The target was a phosphopantetheine-containing protein from Cyanophyceae.

Target sequence: MMLSLEQIQQKSHDVVLEVLPNVTSEELEYDTDLFSIGLDSITAMSLVLTLQETFEVAFETSEISFDNFRTLGNIVELIEKKYTGLSQDAESLSAVN

Starting binder: SEERRERLMRFFEEYLSEEERRIVEEALEEDPDLEDYLFEFVEFVRRNARRYRERLFGGDGPEALAAFIMGFIRMHREYYRRYVRPQ

Structure prediction before any mutation:
């Protein structure tokens, strides 16, 4: 299923609030540093896993990094890359045959 | 405990590459509290194994756990450098 950018943004926003239940929607802006508002190394990994479940993607080890999960904007960009990569791989496979 | 620590070190020898083990060793030397955090993280994963099994522990449980540990180590190392001992 293809998600719009708006859907990716909204779902990512909701996941962050689930992982950080003491954070309000108003505190969470697109460029807010999540580690500044309560994310730590353990909850960051909970965020990684919850995003994988929500978006049905698997992050490579190199993609699991501080900078990729530092803000909502970083997360949305990473998810978009995963979807673009999945779509391109599928088309490439079809073109070969 | 020391038995649990020894089991973890043996796991690293079996499932981490030489480069990955070097990264872990450097991280442990950099942050004196990391070993305790690592045990806390492993406990978190063990407690939540059913929820995460299909996504991370699919058909390659030990290798998936190793990848997850490496993700945690890399994440913690960057967190430590930026918020605990800034450069």
């Amino acid at each position: 299923m293809m998600l719009s950018l708006e859907q990716i943004q909204q779902k990512s926003h909701d996941v962050v609030l689930e992982v950080l239940p003491n954070v309000t929607s108003e505190e969470l802006e697109y460029d807010t540093d999540l580690f500044s508002i309560g994310l730590d190394s353990i909850t960051a990994m909970s965020l990684v896993l919850t995003l994988q479940e929500t978006f049905e993607v698997a992050f490579e080890t190199s993609e699991i990094s501080f900078d990729n999960f530092r803000t909502l904007g970083n997360i949305v960009e990473l998810i978009e890359k995963k979807y673009t990569g999945l779509s391109q791989d599928a088309e490439s496979l079809s073109a070969v045959n | 405990s020391e038995e649990r620590r020894e089991r973890l070190m043996r796991f690293f020898e079996e499932y981490l590459s030489e480069e990955e083990r070097r990264i872990v060793e450097e991280a442990l030397e950099e942050d004196p509290d990391l070993e305790d955090y690592l045990f806390e993280f492993v406990e978190f994963v063990r407690r939540n194994a059913r929820r995460y099994r299909e996504r991370l522990f699919g058909g390659d449980g030990p290798e998936a756990l190793a990848a997850f540990i490496m993700g945690f180590i890399r994440m913690h190392r960057e967190y430590y450098r930026r918020y605990v001992r800034p450069q």

All structures and binding effects here were computed, and only experiments could confirm them.

The first mutant was E40->P/R55->K/M75->Q. In the starting binder, the initial baseline, E40 touched target I42, R55 hydrogen-bonded to the target backbone at Q52 and E56, and M75 lay among target A44, I64, S65 and F66. The predicted outcome for target engagement was a large loss. No reliable complex emerged; proline may have disturbed helix 3, and glutamine may have been too polar for its surroundings.

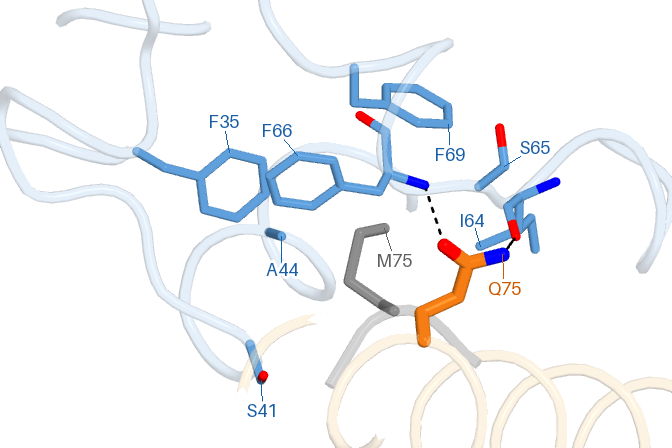
M75->Q, with the old side chain gray, the new one orange, and target residues including A44, I64 and F66 blue. Dashes in these pictures mark polar contacts in a single prediction; only those that persist from model to model count as bonds in the text.

R55->F/F68->W replaced that backbone-bonding arginine and a phenylalanine resting on target L49. The binder was then predicted to hold on more tightly, and became the baseline. F55 lay against target Q52 and E53, while W68 reached target M45, V48 and I64. The larger ring plausibly covered this hydrophobic patch better, though neither replacement was tested alone.

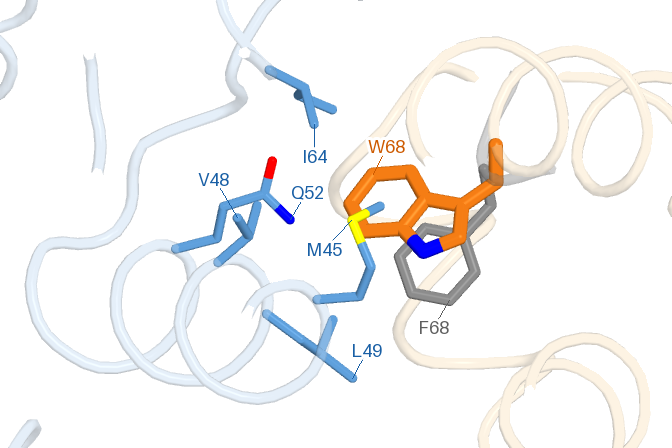
F68->W beside target M45, V48, L49, Q52 and I64.

F44->W/A67->L/F72->D changed F44, which touched target S46 and L49, A67, which grazed target T61, and F72, which covered target S41, I42 and M45. Computed binding fell far below the baseline. The binder could not be placed confidently; a carboxylate facing nonpolar side chains was my main suspect.

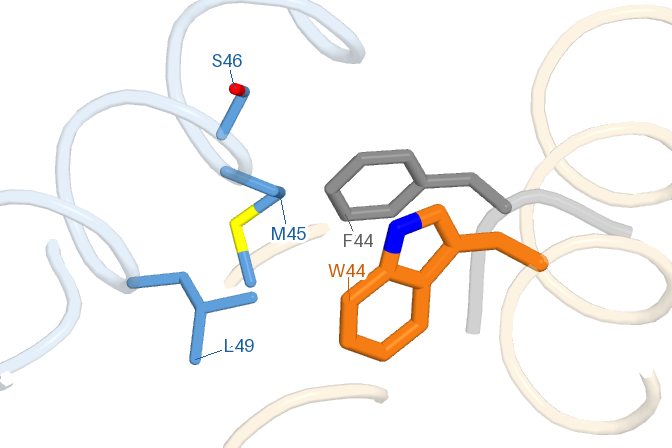
F44->W, overlaid on the baseline pose, with target M45, S46 and L49.

In Y37->F/N48->A, the tyrosine had only brushed target I42, and the asparagine had no lasting contact. According to the model, the pair likely diminished binding. F37 met target I42 and M45, but the pose shifted, and binder E40, F44 and Y52 lost target I42, S46 and L49, respectively. Those losses apparently outweighed the new packing.

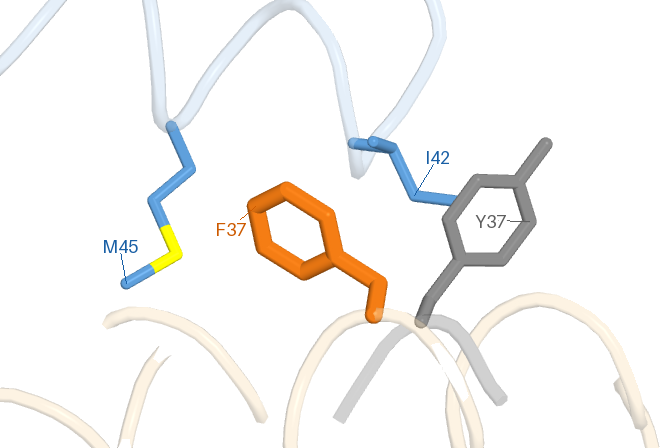
Y37->F with target I42 and M45, the old binder overlaid on the new pose.

E40->I/R51->G replaced the glutamate on target I42 and an arginine salt-bridged to target E53. My read of the prediction was a probable loss in affinity. I40 kept its contact, but the bridge disappeared and binder F55 also left target E53. Glycine may additionally have loosened helix 3.

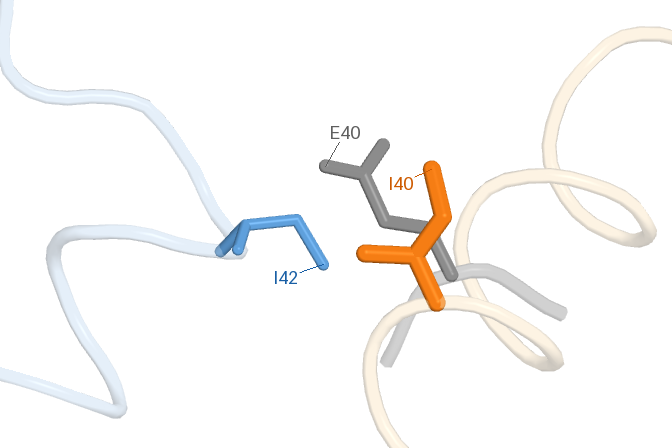
E40->I beside target I42.

E40->N/W68->N changed the same glutamate and the tryptophan covering target M45, V48 and I64. The modelled outcome was a large loss of engagement. N40 still touched target I42, but N68 only skimmed the surface, and binder M75 lost target F66. A short polar side chain presumably could not replace the broad ring.

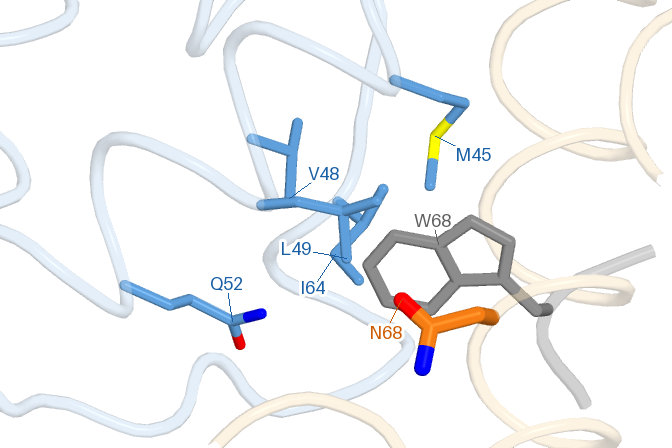
W68->N with target M45, V48, L49, Q52 and I64.

E40->D/Y79->G shortened the side chain on target I42 and removed a ring lying against target F35 and F66. Afterwards the binder was expected to hold on more loosely than the baseline. D40 made no stable contact, G79 scarcely reached target F66, and binder M75 lost that residue too. Missing aromatic packing was a likely contributor.

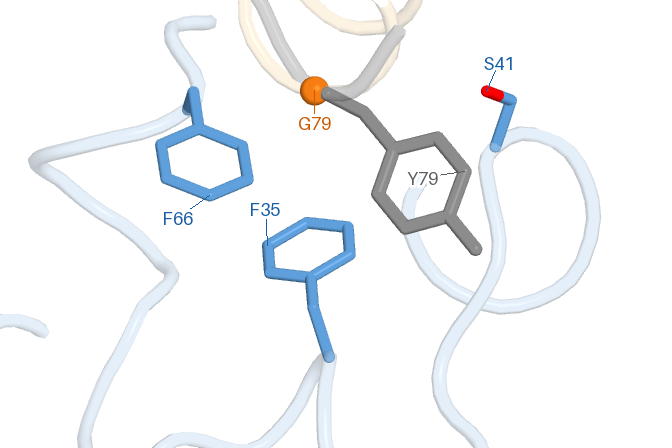
Y79->G beside target F35, S41 and F66.

F55->S/M75->W altered the ring on target Q52 and E53 and the methionine among target A44, I64, S65 and F66. Predicted binding showed a large loss relative to the baseline. S55 made only glancing contact, and binder E40 left target I42, although W75 added target F35, M45, V48 and F69. Either tryptophan was too bulky, or its extra reach could not compensate for losing F55.

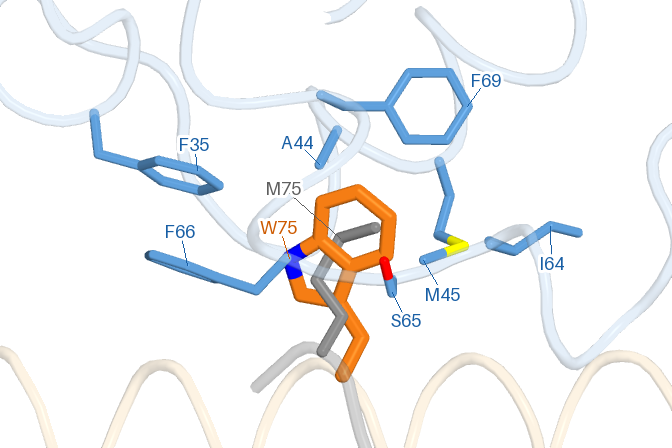
M75->W among target F35, A44, M45, I64, F66 and F69.

R51->M/Y79->W replaced the arginine paired with target E53 and the tyrosine on target F35 and F66. The model indicated that this likely weakened binding. M51 still touched target E53, and W79 added target D40. Losing the salt bridge may have cost more than the larger ring could offer.

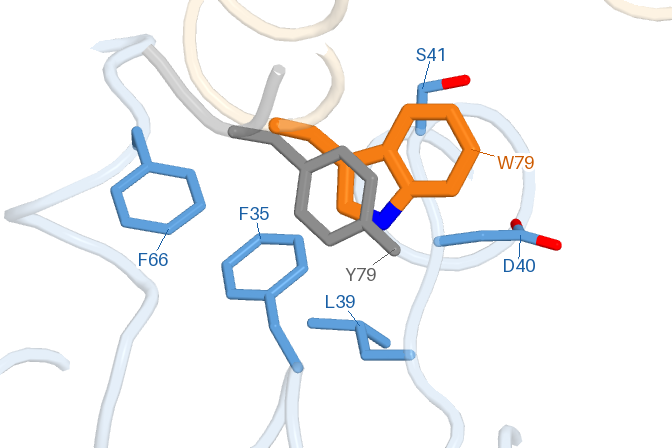
Y79->W with target F35, D40 and F66.

E40->K/N48->D/M75->Y changed the glutamate on target I42, the noncontacting asparagine, and the methionine beside target A44 and F66. I read the prediction as a probable large drop in affinity. There was no dependable pose to interpret, but as with tryptophan, a ring at 75 may have fitted less well than flexible methionine.

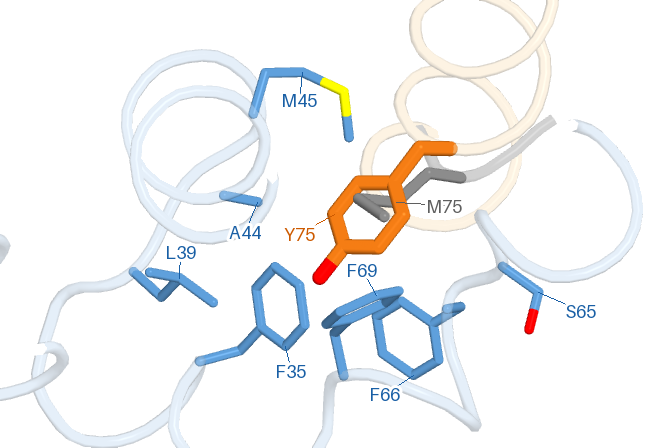
M75->Y among target F35, A44, M45, F66 and F69.

In E40->D/F41->L/R82->L, E40 had touched target I42, F41 target I42 and M45, and R82 target F66, with a salt bridge to target D67. The computed outcome for engagement was a loss. D40 only grazed target I42, L41 kept just target M45, and binder F72 lost target S41 and I42. L82 stayed on target F66, escaping the like charge of target R70 but forfeiting the bridge. Both that and the thinner packing could have mattered.

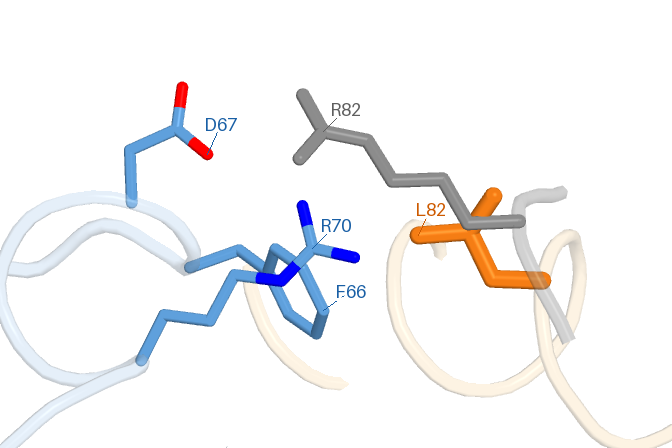
R82->L beside target F66, D67 and R70.

R53->A/G71->Y/Y79->W changed an arginine without steady contact, a glycine barely reaching target I64, and the tyrosine on target F35 and F66. This binder was predicted to hold on far more tightly, and became the baseline. A53 made no contact, Y71 lay against target T61 and I64 and hydrogen-bonded to that threonine, and W79 again added target D40. Filling the space beside the glycine and widening the ring at 79 plausibly both helped, though their shares were not separated.

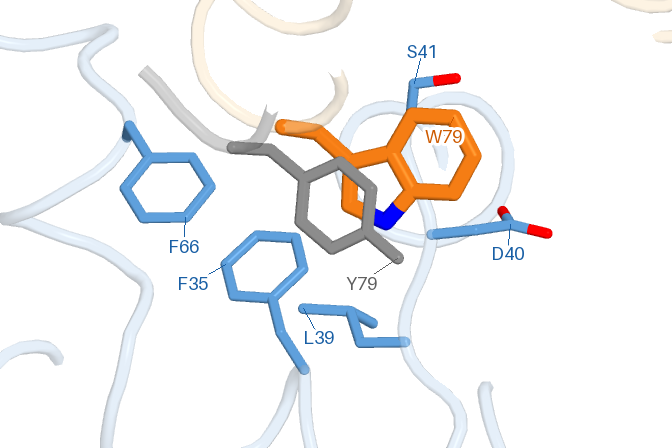
Y79->W against target F35, L39, D40, S41 and F66.

D33->R/E54->R/W79->Y replaced two noncontacting acidic residues and the tryptophan on target F35, D40 and F66. Modelled binding came out below the new baseline. R33 stayed clear, R54 brushed target E53 and E56, and Y79 lost target F66. Binder L56 and W68 also lost target L49 and Q52, respectively. The smaller ring perhaps spanned its site less well.

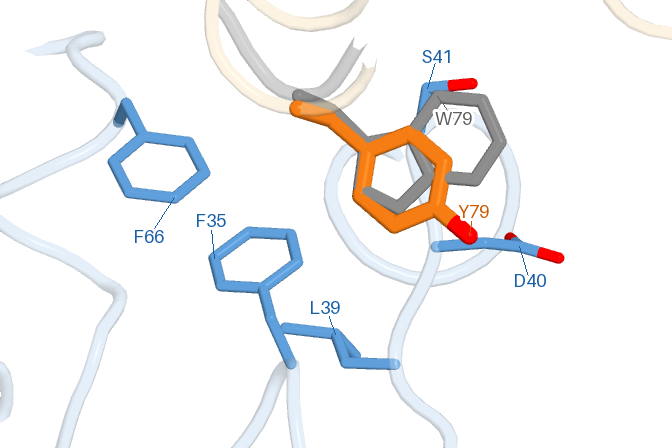
W79->Y with target F35, D40 and F66.

A67->I/W79->Y changed an alanine with no stable contact and that same tryptophan. By the model's account, binding likely fell sharply. I67 made no contact, Y79 again missed target F66, and binder R51 lost a salt bridge to target E18, while binder F41 and W68 shed some packing. The contacts did not clearly explain the size of the drop.

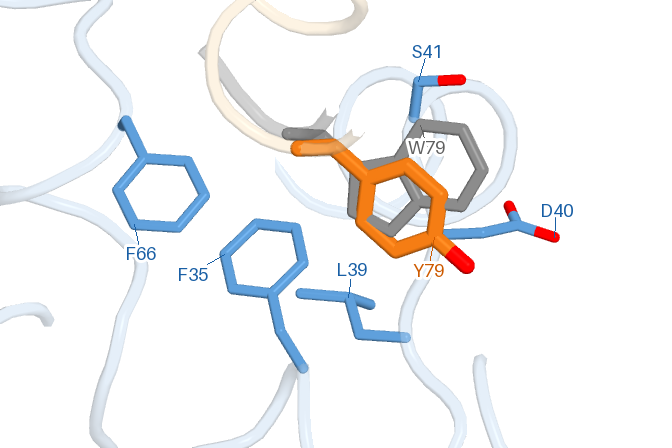
W79->Y beside target F35, D40, S41 and F66.

E54->R/W79->Y replaced just the noncontacting glutamate and the ring on target F35, D40 and F66. My read was a probable loss in predicted affinity. R54 made no steady contact, Y79 lost target F66, and binder L56 left target L49. This pointed toward tryptophan at 79, although the charge reversal could have contributed.

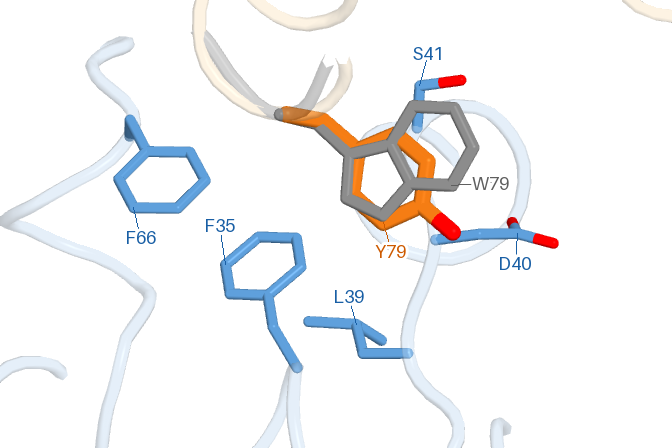
W79->Y near target F35, L39, D40 and F66.

M9->R/E78->V/W79->Y changed a helix 1 methionine outside the interface and two residues that shared target F66. The predicted outcome was a large loss of engagement. V78 kept that contact, but Y79 retained only target F35, and binder R51 and Y52 lost their bonds to target E18 and T50. R9 made no contact but may have unsettled the binder's own fold.

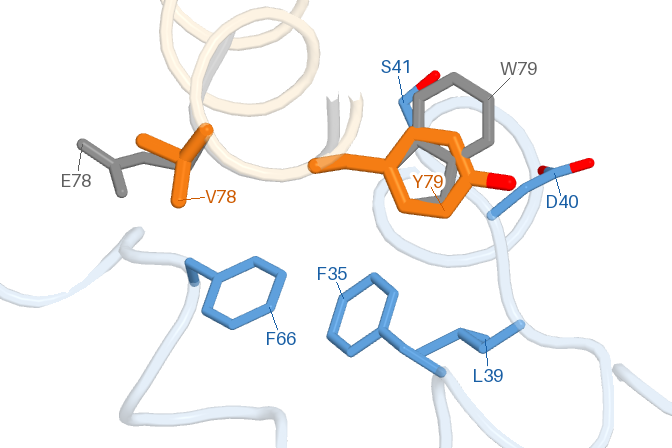
E78->V/W79->Y with target F35, D40 and F66.

The best design was therefore R53->A/R55->F/F68->W/G71->Y/Y79->W, with a confidently modelled interface and far better predicted binding than the start.

Final binder: SEERRERLMRFFEEYLSEEERRIVEEALEEDPDLEDYLFEFVEFVRRNARRYAEFLFGGDGPEALAAWIMYFIRMHREWYRRYVRPQ

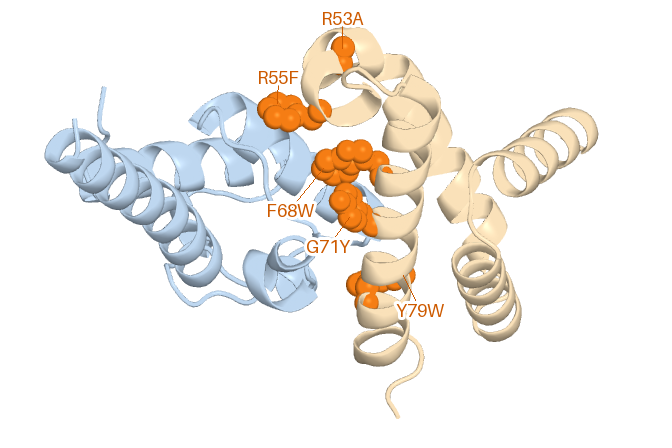
The final complex, with the target pale blue, the binder pale orange and the replaced side chains as orange spheres.

Against this target, the predictions favored broad aromatic coverage from binder helix 4: W68 over target M45, V48 and I64, Y71 bonded to target T61, F72 on target I42 and M45, and W79 and Y83 on target F35 and F66, with flexible M75 in between. On helix 3 they favored keeping the rings of F41, F44, Y52 and F55 along the target helix spanning I42 to E53. The best model also retained polar links from binder R51 to target E18 and E53, binder H76 to target S41, and binder R82 to target D67.

Because replacements always came in combination, preferences at single positions remained inferences. The predictions disfavored mutants with small or polar residues in place of interface rings, glutamine or a ring at 75, proline or glycine introduced into the contact helices, or a salt-bridging arginine removed. Extra contacts at one position were no guarantee of a predicted gain when others were lost.